# Substitutions in a nanobody designed against a Mycolicibacterium DUF2513 protein

Target, a DUF2513 domain-containing protein from Mycolicibacterium: MTEPVSAAQNTLRSEILDAASHDWVPMIEVDQIVTQQQLAAGDGERFDLVTSVVRTMLQEGLVSVGDLPGDGAETPDWGLSPDASVERIRGMYVDRHGEPEEWQYRIWFGLALGGDVRATSAG

Starting binder, a 120-residue nanobody (VHH): QVQLVESGGGLVQAGGSLRLSCAASGSDFRILGMGWYRQAPGKQREVVATSISRRLLFYADSVKGRFTISRDNDKNTVDLQMNNLKPEDTADYYCRAATLDSDGDITAYWGQGTQVTVSS

Modelled complex:
């Protein structure tokens, strides 16, 4: 089932991918993209937008999400399913949004090795 | 352990400029984000400007267009150029940095502050 993608969802997706192409992306940067580009009117809309876009990007294999990797690691990766990753993000980013130190630099996104490797179309 | 040291505060007349600087020093750390906060007497501390990542900057609405934050990742410094200063900019200015160490621990550090006074 494919849902229509909103302009806000397209913008956030594109901005996350652009940022991830340059460096790993902390959750504070995802949150500030929403704020600075005015993609949501309030917290409810913000949380729905962020979790929905992140879920689809994980499902499509475009990004991985995890703790900031140590030396030698290639990408942030909790090793969780997309749904489990979104639930962890919800518990930190949504449920504790008013406690920014609990999420701002504790959730990281990187380009997934299988999702965007050398822009190949071989499926 | 990381130590943040601010400098550049002082007394300036309205319409003037100041440049604040903050340097991070210590061992076993990498800067994730770095920025400036301020606290006026009797008020809550508020964010002024932050280098959220190597690419994304944030400015409070009250300083947008007048203040410019810049970050030097080689020197672990963040500067705040404050132009067209107003009496309401009078405050103690604090540097804050989010850091990562080799154990993977993320810690936020605060400087001791530098006073900015803008006379009318």
């Amino acid at each position: 089932m494919t849902e229509p993608v909103s302009a806000a969802q397209n913008t956030l997706r594109s901005e996350i991918l652009d940022a991830a192409s340059h460096d790993w992306v902390p959750m504070i940067e995802v949150d500030q993209i929403v704020t600075q580009q005015q993609l949501a009117a309030g917290d409810g809309e913000r949380f729905d937008l962020v979790t929905s876009v992140v879920r689809t990007m994980l499902q499509e294999g475009l990004v991985s999400v995890g703790d900031l990797p140590g030396d030698g690691a290639e990408t942030p990766d909790w090793g969780l399913s997309p749904d489990a990753s979104v639930e962890r993000i919800r518990g930190m980013y949504v449920d504790r949004h008013g406690e920014p130190e609990e999420w701002q630099y504790r959730i990281w996104f990187g380009l997934a090795l299988g999702g965007d490797v050398r822009a190949t179309s071989a499926g | 352990q990381v130590q943040l040291v601010e400098s550049g505060g002082g007394l300036v007349q309205a319409g003037g400029s100041l440049r604040l600087s903050c340097a991070a020093s210590g061992s076993d750390f990498r800067i994730l984000g770095m920025g400036w906060y301020r606290q006026a007497p009797g008020k809550q501390r508020e964010v002024v400007a932050t280098s959220i990542s190597r690419r994304l900057l944030f400015y409070a609405d009250s300083v947008k267009g007048r203040f410019t934050i810049s970050r030097d990742n080689d020197k672990n410094t963040v500067d705040l150029q404050m132009n067209n200063l107003k009496p309401e900019d009078t405050a103690d200015y604090y540097c804050r940095a989010a850091t990562l160490d080799s154990d993977g621990d993320i810690t936020a550090y605060w400087g001791q502050g530098t006073q900015v006074t803008v006379s009318s």

The site spans helices, loops and a strand of the target. In the starting complex, the binder's CDR2 loop lies against the helical target residues Asp18, His22, Ile28, Glu29, Gln32 and Gln36. CDR1 and CDR3 cover a hydrophobic patch formed by target Leu68, Tyr105 and Trp108, and CDR3 also forms a salt bridge with target Glu101. Numbering is sequential along each chain and follows no antibody scheme.

All structures and changes in binding described here are computed, not measured. Each candidate is built on and compared with the working design, the best sequence up to that point.

## 1. S51W

With S51W applied, binding to the target is predicted to be reduced. Binder Ser51, in CDR2, has no lasting target contact, and the tryptophan variant cannot be placed reliably on the target. No lost contact explains this, although the bulky ring may disturb the adjoining binder residues Ile52 and Ser53, which both engage the site.

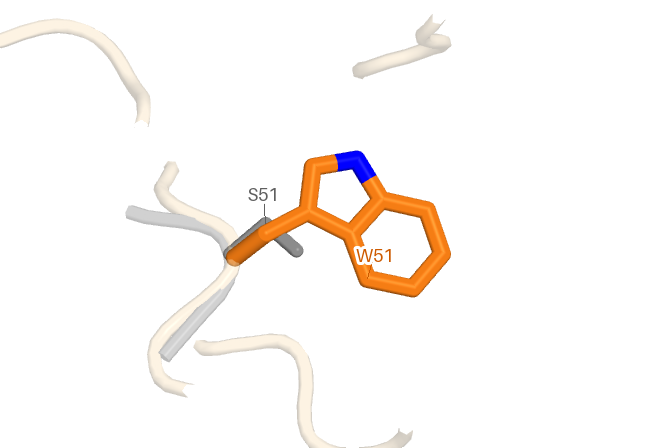
S51W, with no target residue near enough to draw, in the close-up scheme of gray for the old side chain, orange for the new and blue for the target. The close-ups each come from a single predicted structure, whose polar contacts are dashed; the discussion ignores those that don't recur across predictions.

## 2. R55P

The predicted affinity of the R55P variant comes out behind that of the working design. In CDR2, Arg55 forms a salt bridge with target Asp18 and rests against target His22. Proline removes the charge and restricts the backbone, and either effect could account for the variant's uncertain binding mode.

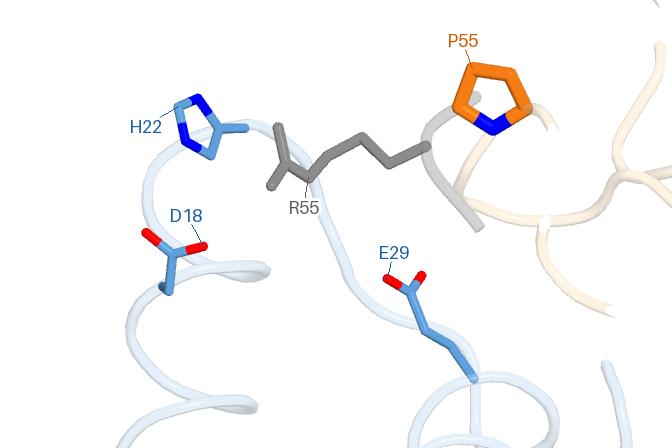
R55P laid onto the earlier design's pose, with target Asp18, His22 and Glu29.

## 3. G33D and R96T

For the variant carrying G33D and R96T, computed affinity falls. Gly33 in CDR1 only grazes target Tyr105, while Arg96 in CDR3 pairs with target Glu101. The substitutions add an acid and remove that salt bridge's positive partner, and no dependable complex emerges. Their separate contributions are unresolved.

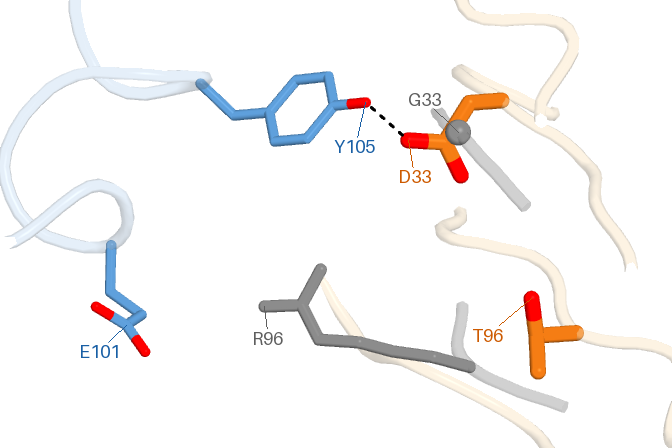
G33D and R96T, with target Glu101 and Tyr105.

## 4. G33I

G33I weakens predicted affinity for the target. Glycine's light contact with target Tyr105 gives way to a poorly defined complex. A branched side chain may crowd the tyrosine, or CDR1 may need the backbone freedom of glycine. The starting sequence remains the working design.

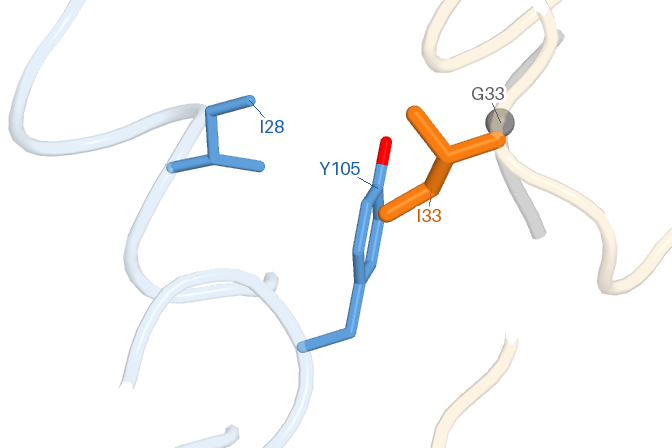
G33I laid onto the earlier design's pose, with target Ile28 and Tyr105.

## 5. T99I

The model suggests that T99I leaves affinity higher than before. Neither threonine nor isoleucine at this CDR3 position touches the target consistently, so direct contacts do not explain the gain. An effect on loop shape is possible. T99I is carried into the working design.

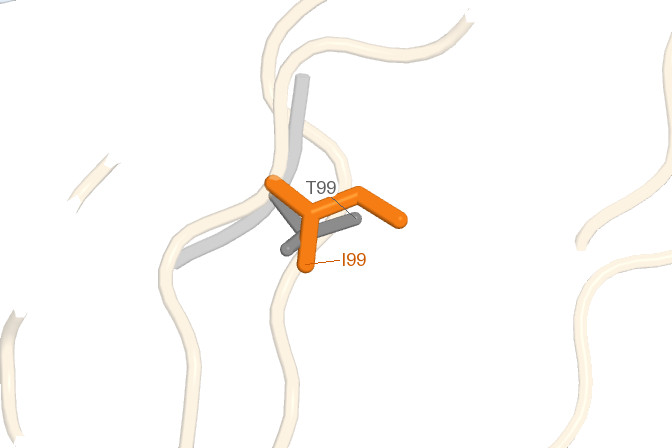
T99I, with no target residue close enough to be shown.

## 6. L32I and A108P

With L32I and A108P applied, binding is expected to be greatly reduced. Leu32 in CDR1 sits against target Leu68, Tyr105 and Trp108, whereas Ala108 in CDR3 has no stable target partner. The variant finds no convincing orientation. Branching nearer the backbone may spoil the fit at position 32, or proline may distort CDR3.

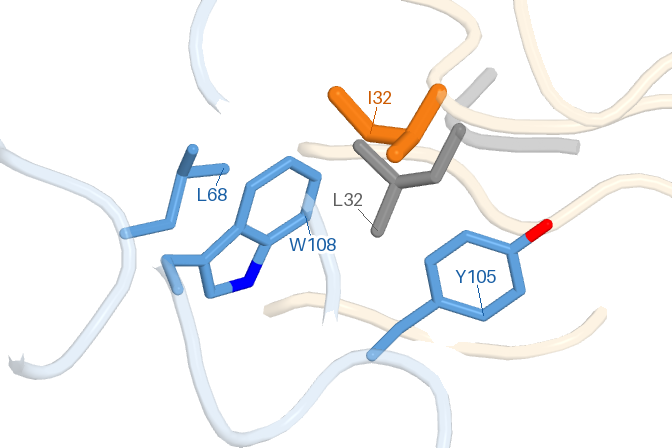
L32I, with target Leu68, Tyr105 and Trp108.

## 7. F58L

Set against the working design, the F58L variant comes out about even in predicted affinity. Phe58 in CDR2 brushes target Gln32 and Gln36, and leucine settles more closely against Gln32. The aromatic ring appears dispensable, but the closer contact brings no clear benefit and F58L is not kept.

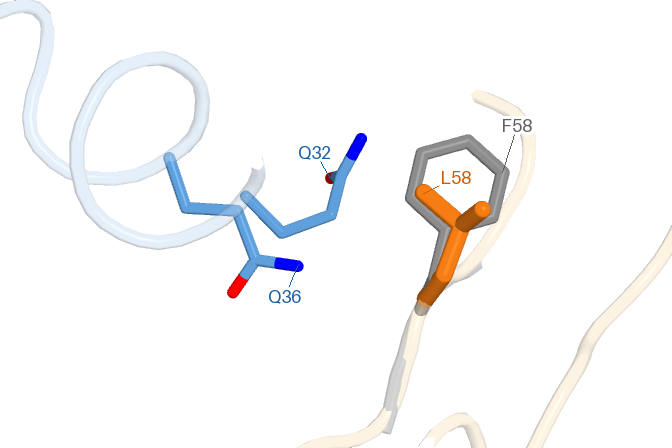
F58L, with target Gln32 and Gln36.

## 8. S53R

For the S53R variant, modelled affinity falls sharply. Ser53 in CDR2 hydrogen-bonds to target Glu29, and with arginine the binder's placement becomes uncertain. Although arginine could in principle pair with glutamate, it is probably too long for a space that suits a small hydroxyl group.

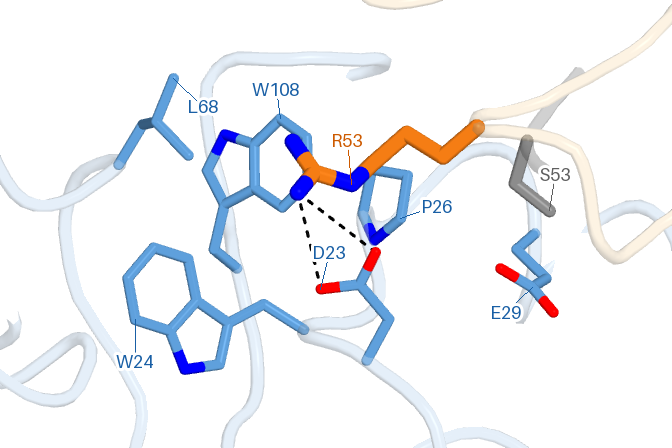
S53R, with target Asp23, Trp24, Pro26, Glu29, Leu68 and Trp108.

## 9. I106L

I106L weakens computed affinity for the target. Binder Ile106, in CDR3, leans on target Tyr105. Leucine keeps that contact and adds both packing and a backbone hydrogen bond with target Arg106. The contacts therefore do not explain the decline, and isoleucine stays.

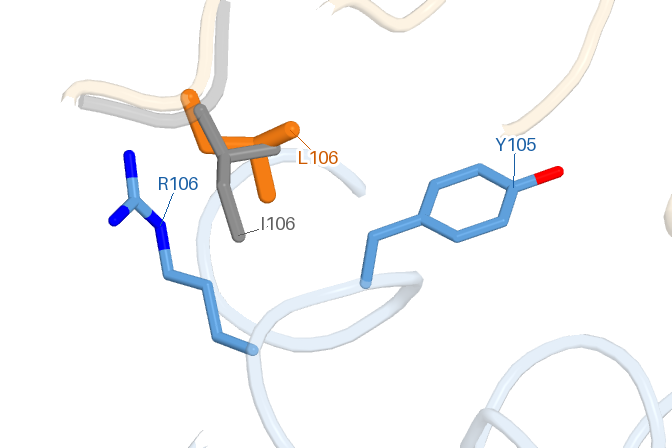
I106L, with target Tyr105 and Arg106.

## 10. G33D and L100N

The model suggests that G33D with L100N leaves affinity far lower than before. Binder Gly33 lies at the edge of target Tyr105, and Leu100 in CDR3 contacts target Leu68. The variant yields no trustworthy complex. Both substitutions bring polar groups to a hydrophobic patch, where shedding water is likely to be costly, but neither can be blamed alone.

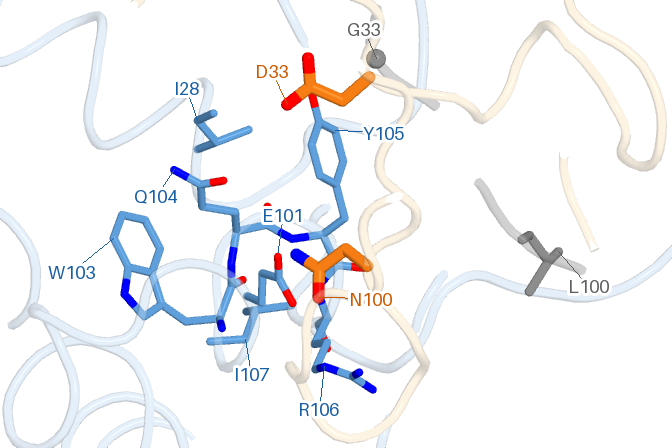
G33D and L100N laid onto the earlier design's pose, with target residues including Ile28, Glu101, Trp103 and Tyr105.

## 11. L32H and L56M

The predicted affinity of the variant with L32H and L56M comes out far behind. Binder Leu32 covers target Leu68, Tyr105 and Trp108, and Leu56 in CDR2 lies along target Glu29. The new arrangement is too uncertain to assign contacts. Polar histidine may suit the hydrophobic patch poorly, though methionine could also contribute.

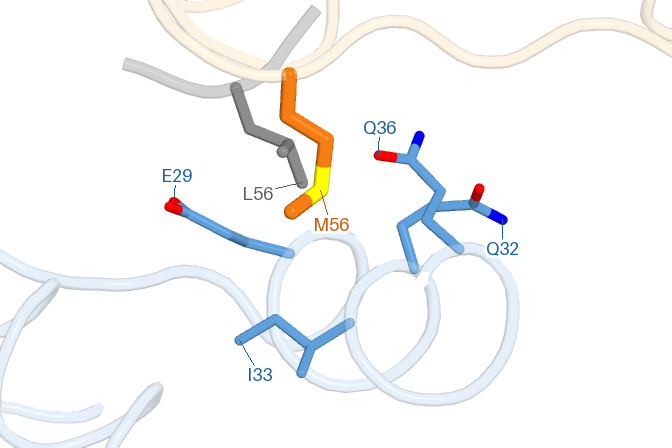
L56M, with target Glu29, Gln32, Ile33 and Gln36.

## 12. G33S

With G33S applied, modelled binding is reduced. Serine, like glycine, only skims target Tyr105, but binder Leu32 loses its contact with target Leu68, and binder Ala98 its contact with Tyr105. Even a small side chain thus seems to unsettle the surrounding packing, consistent with the decline in every candidate that replaces Gly33.

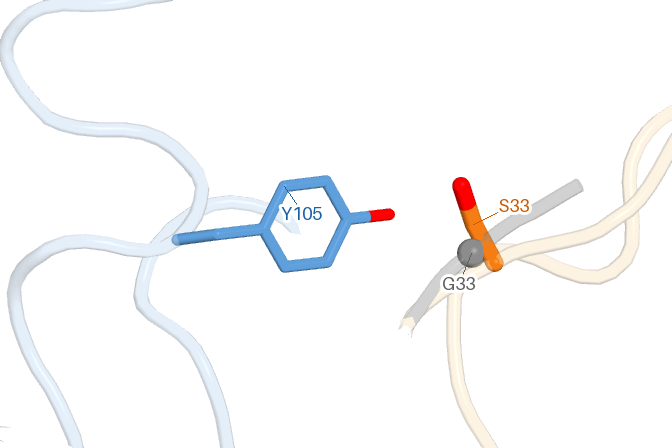
G33S, with target Tyr105.

## 13. F58V and A98V

For the variant combining F58V and A98V, predicted affinity rises. In CDR2, Val58 rests against target Gln32, replacing phenylalanine's glancing contacts with Gln32 and Gln36. In CDR3, Val98 meets target Tyr105 as alanine does, but offers more nonpolar surface. Either substitution or both may be responsible, and both join T99I in the working design.

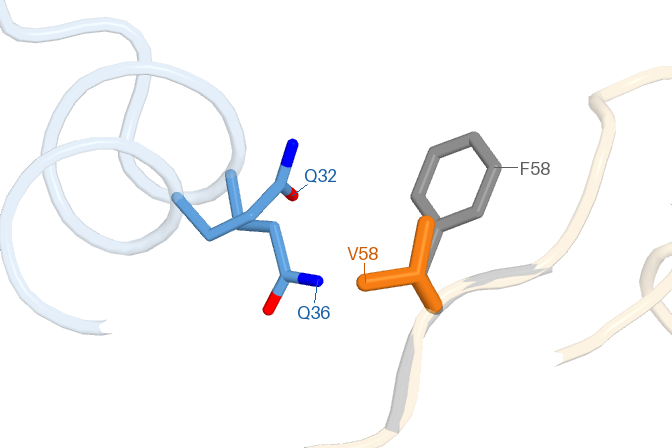
F58V, with target Gln32 and Gln36.

## 14. G104L

G104L leaves computed affinity essentially as it is. Gly104 in CDR3 has no persistent target contact, while leucine reaches target Gly70. A glycine offers little surface to bury, which may be why the added contact makes little difference. The substitution is not adopted.

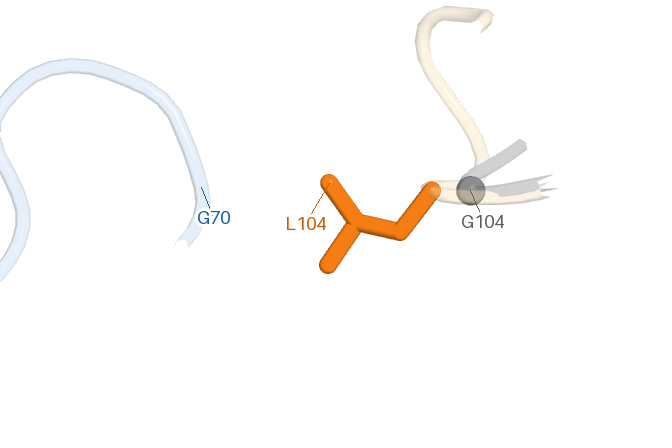
G104L, with target Gly70.

## 15. I52K

The model suggests that I52K leaves affinity much lower than before. Ile52 in CDR2 nestles among target Ile28, Glu29 and Gln32, and its backbone hydrogen-bonds to target Tyr105, linking the two parts of the site. The lysine variant has no well-defined binding mode. Burying a charge here probably costs more than any attraction to Glu29 returns.

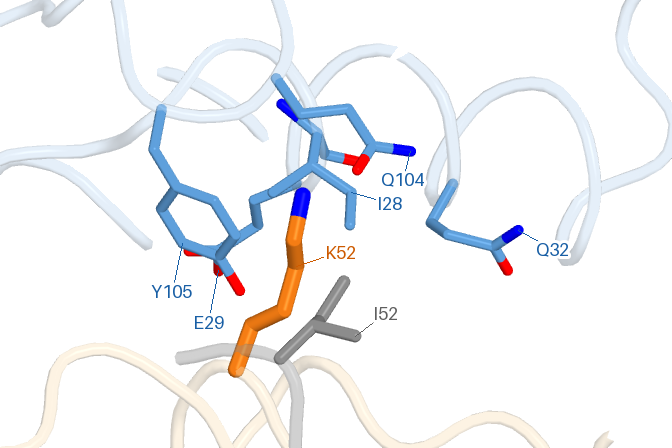
I52K laid onto the earlier design's pose, with target Ile28, Glu29, Gln32, Gln104 and Tyr105.

## 16. R54P

With R54P applied, binding is predicted to be roughly maintained. Arg54 in CDR2 forms a salt bridge with target Asp23, whereas proline makes no sustained target contact. The bridge seems to add little, as is common for ion pairs exposed to water. The working design keeps arginine.

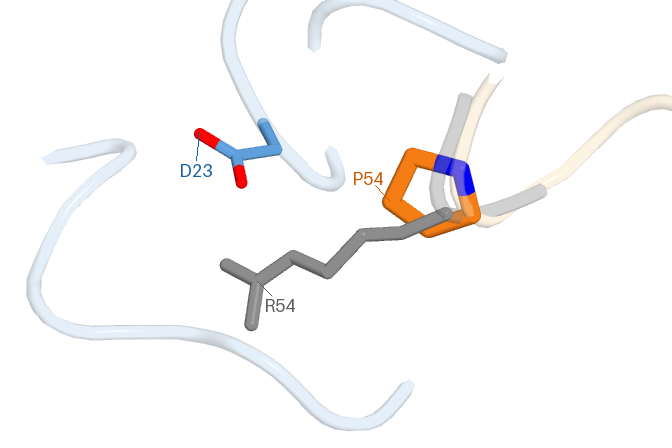
R54P, with target Asp23.

## 17. L56F

The predicted affinity of the L56F variant, set against the working design, comes out ahead. Leu56 in CDR2 contacts target Glu29 and Gln32, and phenylalanine extends this to Ile33 and Gln36. Meanwhile, binder Arg55 loses its salt bridge with target Asp18 and its packing against target Ala19. Broader coverage of the helix by the ring apparently outweighs those losses, and L56F is kept.

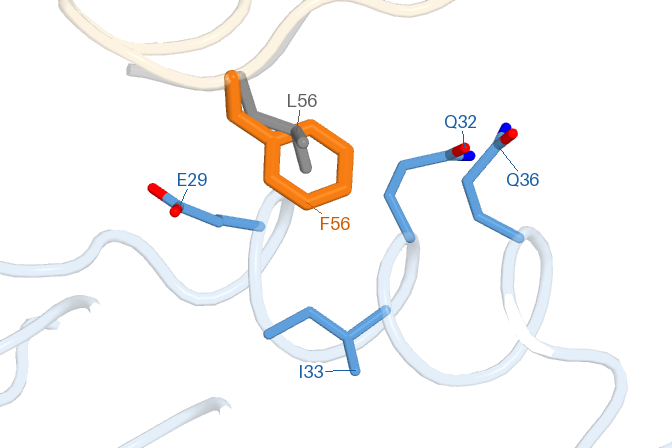
L56F, with target Glu29, Gln32, Ile33 and Gln36.

## The final design

The best design overall carries L56F, F58V, A98V and T99I, and its predicted binding is far better than that of the starting nanobody.

Final sequence: QVQLVESGGGLVQAGGSLRLSCAASGSDFRILGMGWYRQAPGKQREVVATSISRRFLVYADSVKGRFTISRDNDKNTVDLQMNNLKPEDTADYYCRAVILDSDGDITAYWGQGTQVTVSS

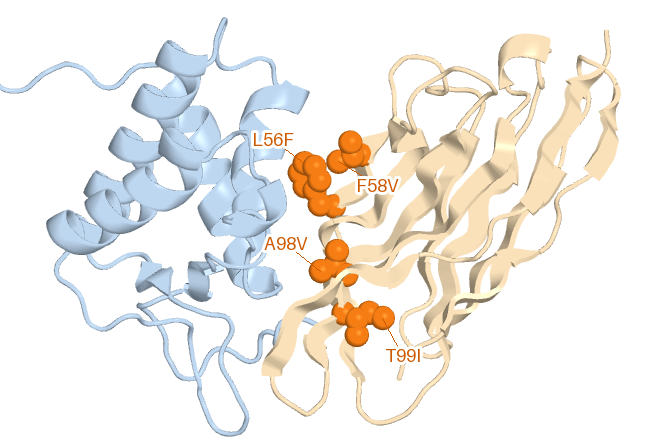
The whole final complex, with the target in pale blue, the binder in pale orange and the side chains that differ from the start as orange spheres.

## What the target wants from a binder

The predictions favor close, largely nonpolar packing on two surfaces, both covered in the confidently modelled final complex. On the first, binder Leu32, Val98 and Ile106 gather around target Tyr105, with Leu32 also reaching Leu68 and Trp108. Aliphatic side chains suit this patch, and their shape matters, since isoleucine outperforms leucine at binder position 106. Glycine is preferred at neighbouring binder position 33.

On the helical surface from target Ile28 to Gln36, the predictions favor a CDR2 with hydrophobic Ile52, a small hydrogen-bonding Ser53 facing target Glu29, and aromatic Phe56 spread along the helix. A smaller aliphatic residue suffices at binder position 58. Binder Arg55, against target His22, fares better than proline, and isoleucine is favored at binder position 99 despite having no steady target contact.

The predictions disfavor any tested replacement of binder Gly33, long charged side chains at positions 52 and 53, and tryptophan at 51. Replacing binder Leu32, Arg96 or Leu100 also looks risky, although that evidence comes only from paired substitutions. The salt bridges to target Asp18 and Asp23 appear expendable, and an added contact does not by itself ensure better predicted binding.